# A Minibinder on a Tyrosine Phosphatase Domain, Edit by Edit

Let's begin with the surface our binder covers. It has two parts. One is a helical stretch late in the target's chain, offering greasy side chains and an arginine. The other is a group of loops, more polar, with acidic residues, an asparagine and a glycine among them. The target is a tyrosine specific protein phosphatases domain-containing protein from Actinomycetota, possibly one domain of a longer chain. In this enzyme family, a loop built around a cysteine and an arginine grips the substrate's phosphate.

Structures and outcomes here are all computed, not measured: a model judges each interface, and nobody has tested whether any design binds.

Target sequence: MTTSLTSLPRSARPDSPHRMWREICWVDTQLAVSGDLPMNSDAAREQLEMWEEAGITDVFDMRGECDDTEFIHAHSHIRSHWFGVDDNGGKRSDAWFASLTEKCSEVLSDPNCKILVHCHMGVNRGPSAMYAVMLTQGWGHLDALRAIRNARPIAGIIYAADAARWHASQAGKSQTEISALGSEVEEWLERNYLDLAYVIRSIGNRIAQI

Starting binder sequence: MKAVEKAIRESSLSDGDKKDFLQELANAKTPKERVNVQLDVFGKGRGKNKKLWKEVYKEIMEYYYKQ

Predicted structure:
């Protein structure tokens, strides 16, 4: 039994998430998100070449489980910045947001620099870090979510409310305002539901094939 | 008792869903089979089942990050 298109969540199950996994998704002229480099050395060099050809000058890696810095510096001119954390579904710390956004802001002050923020699957840690960066660059808290989801429909951004609360706190907003901003983000993600189990399964099945 | 199984038992899932998921986990013979059950649980754990959602998500991602 089919339902009316107006009753289905838009983009809840984007087509073929595994094909978008390592695509460079431009959120703005200086801002991109993606999955990580392949484990195979030759494939990783090809992906890194694609990053350079796309104009990426700096990569920000959110993976707590590995650090590609030596590889990136040996095979490209790209500057690597490691801000790794576990992808455990828990609260992301204020310190993590503060340190990664400070470095991103330094890099972004040069209009010729373009950053790629990534993690393993490019679904949660990377897109959530990008959301925090966009807030510090002056984006509205819902406009940033829309921009990330438009550029990368598979982005879950599950740490976005933590980032919004952190950023509002940094701006000196009241506890009531901080709570309201966090709730607005959570409500937006509910209304724009992404089936993360479907996305993770699609990418995970691709990993198992290699 | 493993952390995901404890979280299922303590969750606000229906008794039927708890029974079914726990039986599927008991029947899982490989890490891949366990993760597939956990992905199904993950879909049910969103919203008001935050502790369940967190435990399941953690184990799913640990599996994929070790591969």
């Amino acid at each position: 039994m089919t339902t009316s298109l107006t009753s289905l969540p838009r983009s809840a199950r984007p087509d073929s998430p595994h094909r978008m996994w390592r695509e460079i998704c431009w959120v703005d002229t200086q801002l991109a998100v993606s999955g990580d480099l392949p484990m195979n050395s030759d494939a990783a060099r090809e992906q890194l070449e694609m990053w350079e050809e796309a104009g990426i000058t700096d990569v920000f890696d959110m993976r707590g489980e590995c650090d590609d810095t030596e590889f990136i510096h040996a095979h490209s001119h790209i500057r690597s910045h490691w801000f790794g954390v576990d992808d455990n579904g828990g609260k992301r710390s204020d310190a993590w947001f503060a340190s990664l956004t400070e470095k991103c802001s330094e890099v972004l002050s040069d209009p010729n620099c373009k950053i790629l923020v990534h993690c393993h699957m490019g679904v949660n840690r990377g897109p959530s870090a990008m959301y925090a960066v966009m807030l510090t660059q002056g984006w509205g808290h819902l406009d940033a979510l829309r921009a990330i989801r438009n550029a990368r429909p598979i982005a879950g951004i599950i740490y976005a409310a933590d980032a919004a609360r952190w950023h509002a706190s940094q701006a000196g907003k009241s506890q009531t305002e901080i709570s309201a901003l966090g709730s607005e983000v959570e409500e937006w993600l509910e209304r724009n539901y992404l089936d993360l189990a479907y996305v993770i399964r699609s990418i995970g099945n691709r990993i198992a094939q290699i | 008792m493993k952390a995901v199984e404890k979280a299922i038992r303590e969750s606000s899932l229906s008794d039927g869903d708890k029974k079914d998921f726990l039986q599927e986990l008991a029947n899982a013979k490989t890490p891949k089979e366990r993760v597939n059950v956990q992905l199904d649980v993950f879909g049910k754990g969103r919203g008001k089942n935050k502790k369940l959602w967190k435990e399941v998500y953690k184990e799913i991602m640990e599996y994929y990050y070790k591969q």

The binder is a minibinder, and two of its helices do most of the work. On the third helix, the binder's Leu39 and Phe42 lie against the target's helical residues Leu196, Ala197 and Ile200, while Asn36 and Asp40 engage the target's Arg201. On the fourth helix, Trp53, Tyr57, Met61 and Tyr65 run along the target's loops, around Asp87, Gly89, Met121 and Ile158. Arg46, in the loop between these helices, meets the target's Tyr193.

We take one step at a time, always editing the best design so far. Try to guess each result from the heading.

## Leu39Phe + Lys54Ser

Leu39Phe + Lys54Ser, when placed in the best design so far, unfavorably shifts binding to the target, by a large margin in the prediction. The best design so far stays as it is. In the model, Phe39 still touches the target's Ala197, Ile200 and Arg201, just as Leu39 does. Ser54 keeps Gly89 but loses Gly90. Nearby, the binder's Asp40 loses its salt bridge with the target's Arg201. Perhaps the bulkier ring at 39 disturbs its surroundings, but the two edits come together, so neither can be blamed alone.

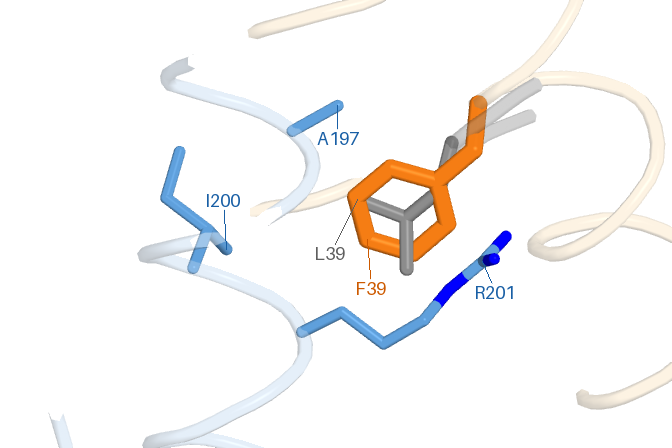
Leu39Phe near the target's Ala197, Ile200 and Arg201, with the old side chain in gray, the new one in orange and the target's residues in blue. These views use one predicted model apiece and draw its polar contacts as dashes; the text follows the consensus of the predictions, so the two can differ.

## Lys58Tyr

If this binder is edited by Lys58Tyr, it is predicted to bind the target much less strongly. The edit is not kept. Position 58 sits on the fourth helix, beside the target's Asn88, and both side chains touch that residue. The changes are elsewhere in the binder: Phe42 loses Leu196, Trp53 loses Ile158, and Asn36 bonds to Arg201 through its backbone instead of its side chain. A plausible reading is that a large aromatic ring crowds this spot and unsettles its neighbors.

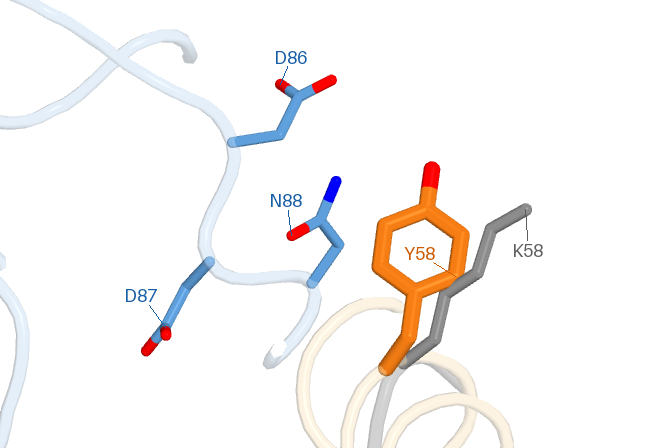
Lys58Tyr near the target's Asp86, Asp87 and Asn88.

## Phe42Arg + Tyr57Asp

Tried Phe42Arg + Tyr57Asp; binding to the target drops sharply, per model. We go back to the best design so far. There, Phe42 rests on the target's Leu196 and Ala197, while Tyr57 hydrogen-bonds to Asp87 and Asn124 and also touches Asn88, Gly89 and Ile158. The model can't place either replacement with confidence, so there are no new contacts to read. One likely problem is charge, since Asp57 would bring a negative group toward the target's own Asp87. How much each edit contributes remains unknown.

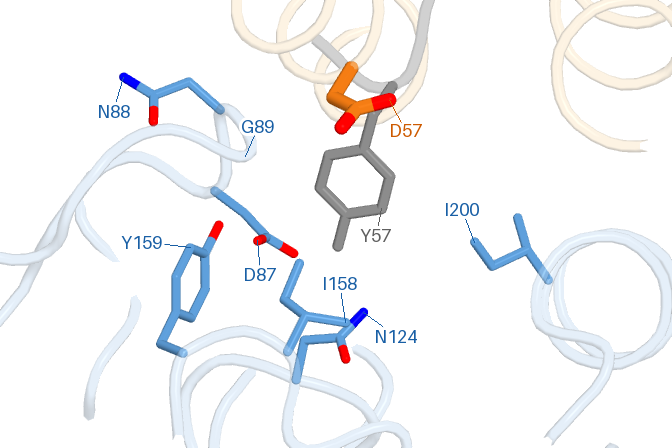
Tyr57Asp, with the variant laid onto the earlier design's pose, near the target's Asp87, Asn88, Gly89, Asn124, Ile158, Tyr159 and Ile200.

## Arg46His

Arg46His, applied to this binder, yields a looser binder of the target, by the model's estimate. The drop is plain, and the edit is left behind. Position 46 is in the loop leading toward the fourth helix, and His46 still meets the target's Tyr193, as Arg46 does. Meanwhile the binder's Trp53 loses its contact with the target's Ile158. Histidine is shorter than arginine and carries less positive charge, which may be why it serves less well here.

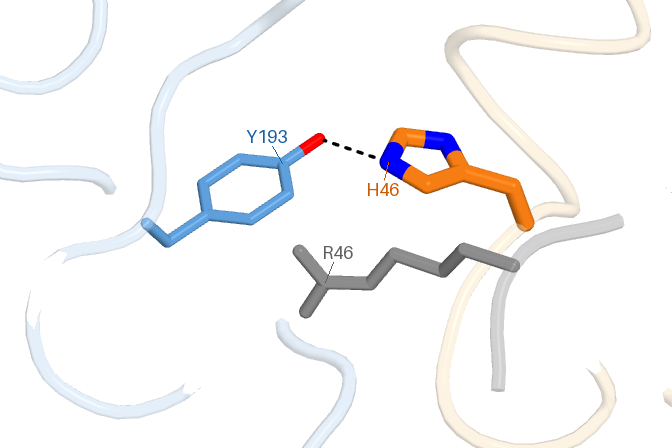
Arg46His near the target's Tyr193.

## Gly45Leu

Gly45Leu, when placed in the best design so far, favorably shifts predicted binding to the target. The gain is plain, so Leu45 is carried forward. Now, position 45 is at the end of the third helix, and neither glycine nor leucine holds a steady contact with the target. The contacts therefore don't explain the result. Glycine is flexible and leucine suits a helix better, so the edit may help by firming up the binder itself, though that is only an inference.

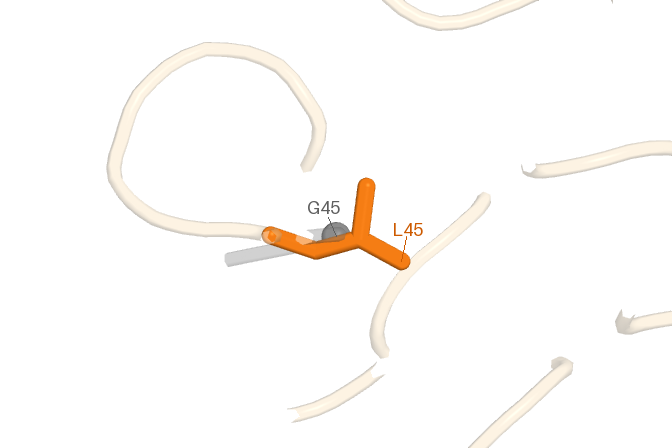
Gly45Leu, with no target residue close enough to be drawn.

## Asp20Tyr

If this binder is edited by Asp20Tyr, it is predicted to bind the target about as strongly. With nothing gained, the best design so far keeps Asp20. This residue is on the second helix, away from the main interface, and neither the aspartate nor the tyrosine makes a lasting contact with the target. A change from a small acidic side chain to a large aromatic one probably matters little here because the target isn't relying on this position.

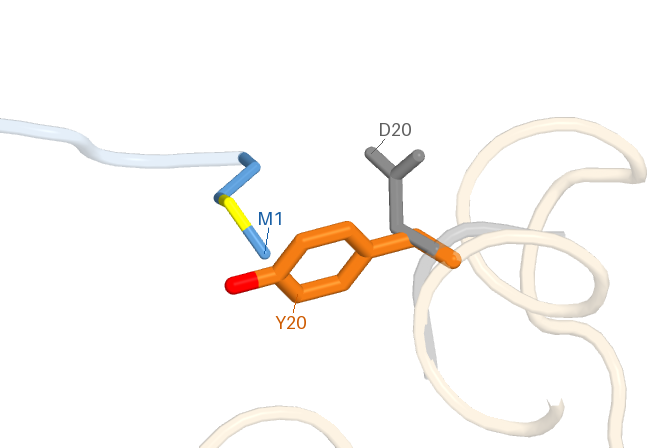
Asp20Tyr, with the target's Met1 drawn.

## Met61Ser

Tried Met61Ser; binding to the target falls a long way, per model. Met61 stays in the best design so far. It sits on the fourth helix and reaches two greasy target residues, Met121 and Ile200. Ser61 holds neither of them, and the binder's Tyr65 also loses its hydrogen bond to the target's Asp87. The likely reason is simple: serine is too small and too polar to replace methionine between nonpolar partners.

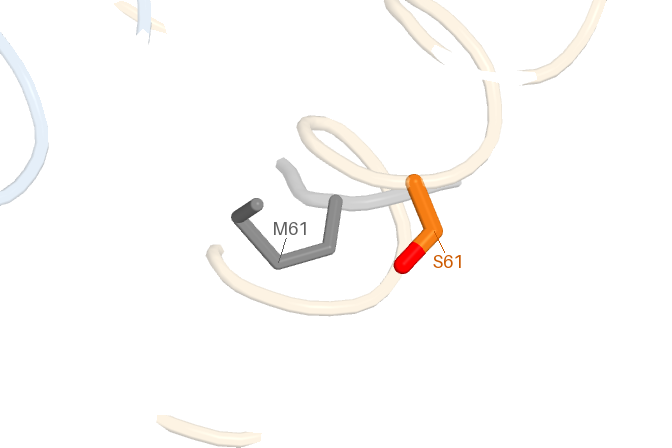
Met61Ser, with the old binder laid onto the new pose and no target residue close enough to be drawn.

## Leu39Thr

Leu39Thr, applied to this binder, yields a much looser binder of the target, as the model sees it. The edit is dropped. This time position 39 changes alone. Leu39 touches the target's Ala197, Ile200 and Arg201; Thr39 keeps the first and last but loses Ile200. Elsewhere in the binder, Met61 lets go of Met121, and Asn36 swaps its side-chain bond to Arg201 for a backbone one. Threonine is smaller and more polar than leucine, so it probably fills this greasy patch poorly.

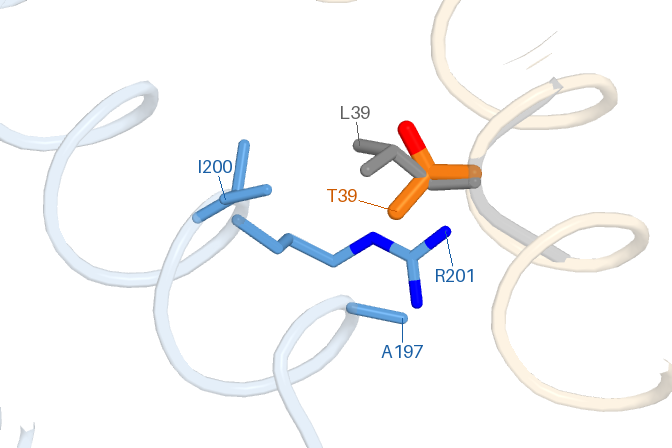
Leu39Thr near the target's Ala197, Ile200 and Arg201.

## Asn36Tyr + Ile60Ser

Asn36Tyr + Ile60Ser, when placed in the best design so far, unfavorably shifts predicted binding to the target, and the shift is large. Neither edit is kept. Here is a puzzle for us. Asn36 makes one hydrogen bond, to the target's Arg201. Tyr36 lies against Arg201 and Asn205 and hydrogen-bonds to Asn205, both to its side chain and to its backbone. The binder's Met61 even picks up Asp87. On the other side of the ledger, Ile60 has only a marginal touch on Ile200, which Ser60 gives up. These contacts don't account for so large a drop, and the edits aren't separated.

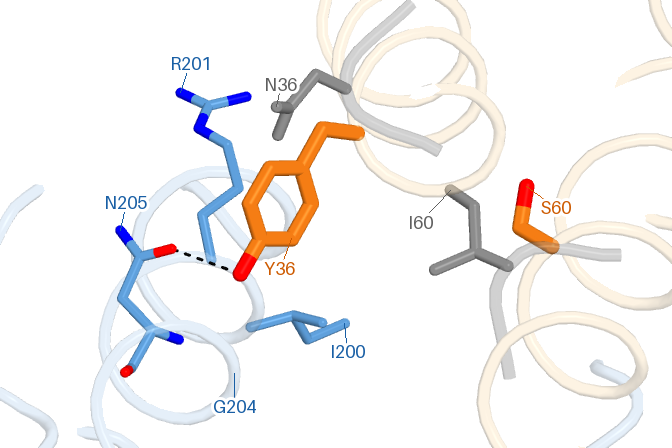
Asn36Tyr + Ile60Ser near the target's Ile200, Arg201, Gly204 and Asn205.

## Tyr57Ser + Tyr65Lys

If this binder is edited by Tyr57Ser + Tyr65Lys, it is predicted to bind the target far less strongly. Both tyrosines stay for now. Tyr57 bonds to the target's Asp87 and Asn124, while Tyr65 bonds to Asp87 and Arg125 and also touches Glu65 and His120. Their replacements keep almost nothing: Ser57 grazes Asn88, and Lys65 grazes Met39. The whole binder shifts, too. Its Lys48 finds a salt bridge with Glu190, but Met61 and Tyr64 both lose Ile200. Giving up two large aromatic side chains at once probably loosens the fourth helix's hold, though we can't say which loss matters more.

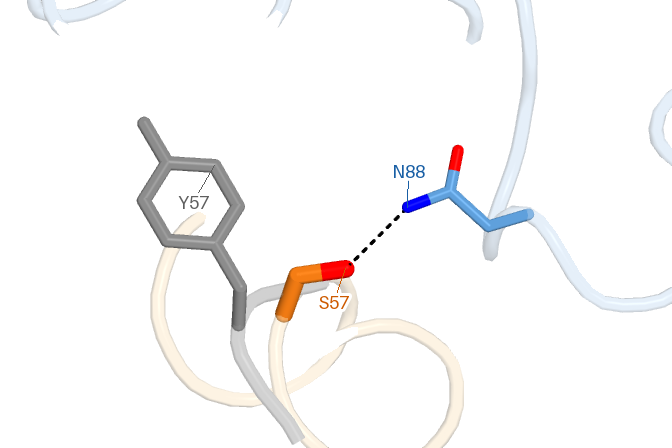
Tyr57Ser, with the old binder laid onto the new pose, near the target's Asn88.

## Met61Gln

Tried Met61Gln; binding to the target drops steeply, per model. Once more Met61 remains. Glutamine is close to methionine in length, which makes this a useful companion to the serine edit. Yet the model finds no reliable position for Gln61, whereas Met61 settles against the target's Met121 and Ile200. Length alone doesn't seem to be enough; the likely trouble is a polar end group facing nonpolar neighbors.

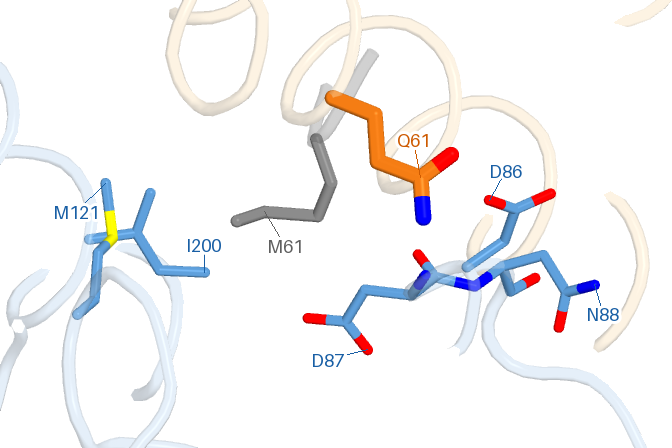
Met61Gln, with the variant laid onto the earlier design's pose, near the target's Asp86, Asp87, Asn88, Met121 and Ile200.

## Arg46Tyr + Lys58Gln

Arg46Tyr + Lys58Gln, applied to this binder, yields a looser binder of the target, according to the prediction. The loss is plain, and the best design so far is unchanged. In that design, Arg46 forms a salt bridge with the target's Glu190 and touches Tyr193. Tyr46 keeps Tyr193 and adds Ile158 and Leu196, but it has no charge to offer Glu190. That missing charge may be the cost. Gln58 still touches Asn88, as Lys58 does, so its share of the result is unclear.

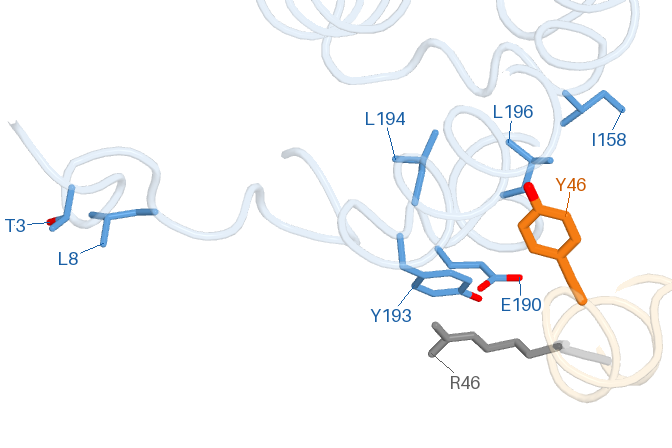
Arg46Tyr near the target's Thr3, Leu8, Ile158, Glu190, Tyr193, Leu194 and Leu196.

## Leu39Ser + Tyr65Phe

Leu39Ser + Tyr65Phe, when placed in the best design so far, unfavorably shifts binding to the target, with a large predicted loss. Neither edit goes forward. The model can't settle either new side chain, so the old contacts at both positions are no longer dependable: Leu39's with Ala197, Ile200 and Arg201, and Tyr65's around Asp87 and Arg125. Serine, like threonine before it, is small and polar where the target's helix is greasy, and that could well carry much of the loss. What Phe65 does by itself remains open.

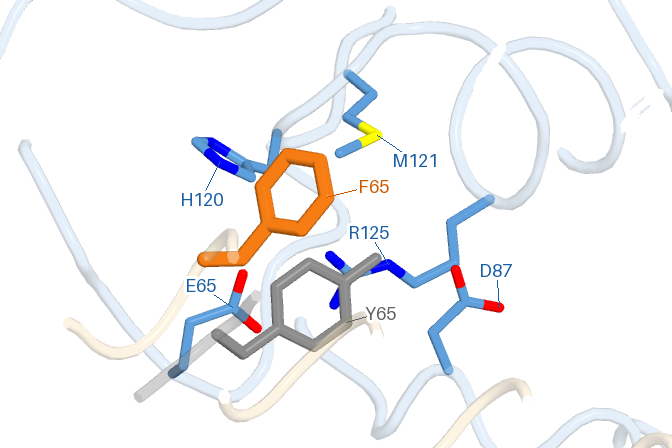
Tyr65Phe, with the variant laid onto the earlier design's pose, near the target's Glu65, Asp87, His120, Met121 and Arg125.

## Tyr65Ser

If this binder is edited by Tyr65Ser, it is predicted to bind the target more strongly. The improvement is plain, and Ser65 joins the best design so far. On paper, the edit gives up a lot: Tyr65 touches Glu65, Asp87, His120 and Arg125 and bonds to two of them, whereas Ser65 touches only Glu65. But the binder's Tyr64 gains a backbone hydrogen bond to the target's His120, and Met61 trades Met121 for Asp87. Perhaps the smaller side chain lets this end of the helix settle better, but the contacts alone don't prove it.

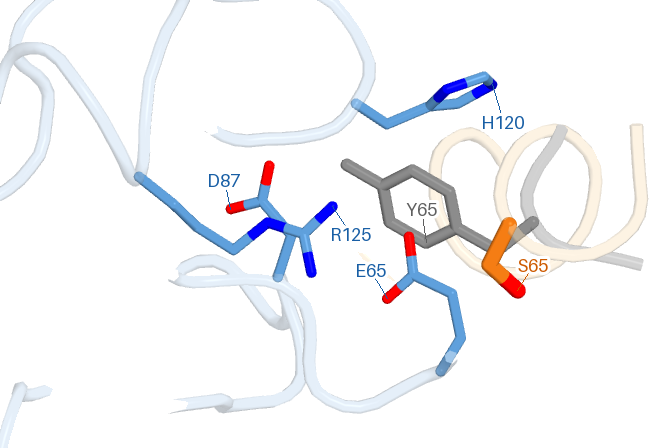
Tyr65Ser near the target's Glu65, Asp87, His120 and Arg125.

## Asp40Leu + Lys58Gln

Tried Asp40Leu + Lys58Gln; binding to the target drops, per model, by a plain amount. Asp40 and Lys58 both stay. Asp40, on the third helix, makes a salt bridge with the target's Arg201. Leu40 has no steady partner there, and the binder's Asn36 loses its bond to the same arginine. An uncharged side chain can't answer Arg201's positive charge, which is the likeliest reason for the drop. Still, Gln58 is along for the ride, keeping its touch on Asn88, and its effect isn't isolated.

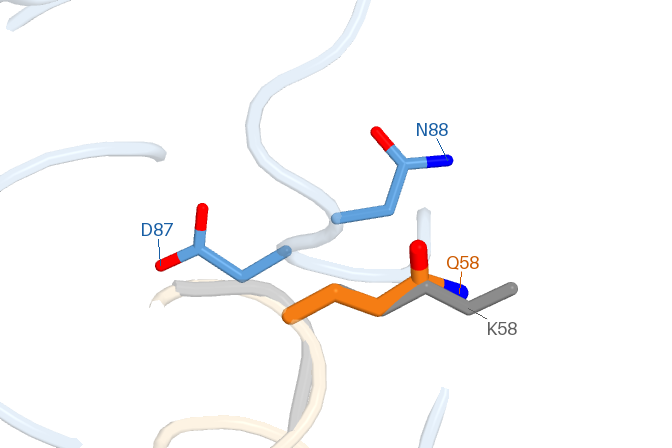
Lys58Gln near the target's Asp87 and Asn88.

## Lys58Ser

Lys58Ser, applied to this binder, yields a binder of the target roughly equivalent to the best design so far, in the model's view. Lys58 is retained. Both the long, charged lysine and the short, neutral serine touch the target's Asn88. So the positive charge at 58 doesn't seem essential, and a small polar side chain appears to be tolerated where the bulky tyrosine is not.

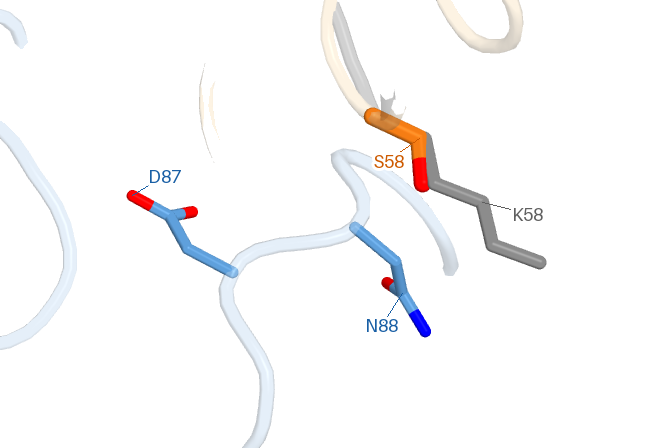
Lys58Ser near the target's Asp87 and Asn88.

## Gln38Met + Phe42Leu

Gln38Met + Phe42Leu, when placed in the best design so far, favorably shifts predicted binding to the target. It is a plain gain, and both edits are carried forward. Position 38 has no steady contact with the target before or after. Leu42 keeps Ala197 but gives up Leu196, which the binder's Trp53 now picks up. Asn36 loses its bond to Arg201, evidently without spoiling the result. Leucine stays nonpolar while taking less room than phenylalanine, and that may let Trp53 in. The edits arrive together, so the credit stays shared.

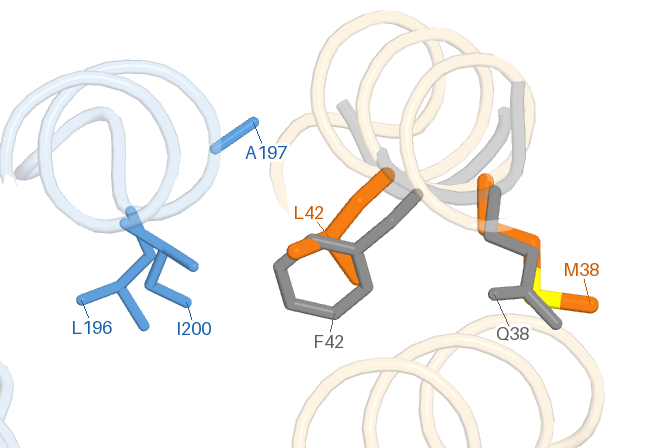
Phe42Leu + Gln38Met near the target's Leu196, Ala197 and Ile200.

## The overall best

The design from this step is the overall best. It carries Gln38Met, Phe42Leu, Gly45Leu and Tyr65Ser, and it is predicted to bind far better than the starting design. The model is confident in its interface.

Final binder sequence: MKAVEKAIRESSLSDGDKKDFLQELANAKTPKERVNVMLDVLGKLRGKNKKLWKEVYKEIMEYYSKQ

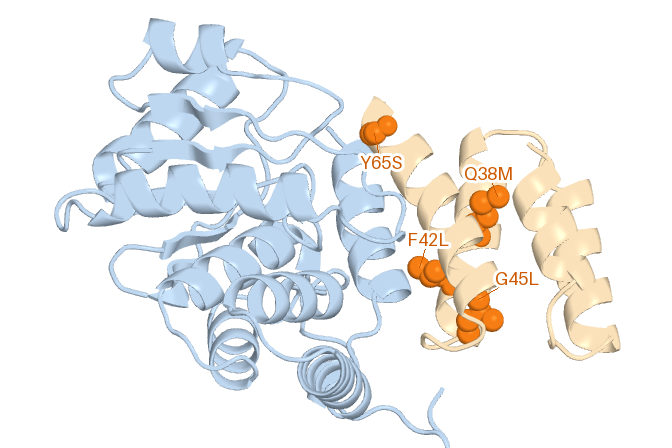
The whole final complex, with the target in pale blue, the binder in pale orange and the side chains that differ from the start as orange spheres.

## What this target wants from a binder

So what do the predictions favor? Against the target's helix, they favor nonpolar side chains of moderate size. Leucine at 39 is the clearest case: threonine alone costs a lot, and serine and phenylalanine fare badly in pairs. Leucine at 42 also does well, though only alongside Met38. At 61, methionine is favored between the helix and the loops, and both polar replacements tested alone lose heavily.

Charge matters at the edges. An acid at 40 suits the target's Arg201, and arginine at 46 suits the area around Tyr193 and Glu190. The evidence for 40 comes only from a pair; at 46, histidine alone is worse.

Along the loops, tyrosine at 57 is worth keeping for its bonds to Asp87 and Asn124, although its replacements were never tested singly. Position 58 accepts lysine or serine, but tyrosine is best avoided. At 65, small serine is favored over tyrosine. Away from the contacts, leucine at 45 helps, while 20 hardly matters.

Above all, be wary of counting contacts. Tyr36 gains them in a pair that fares badly, and Ser65 loses them in a design that improves. In these predictions, a side chain that suits its surroundings matters more than one that simply touches more.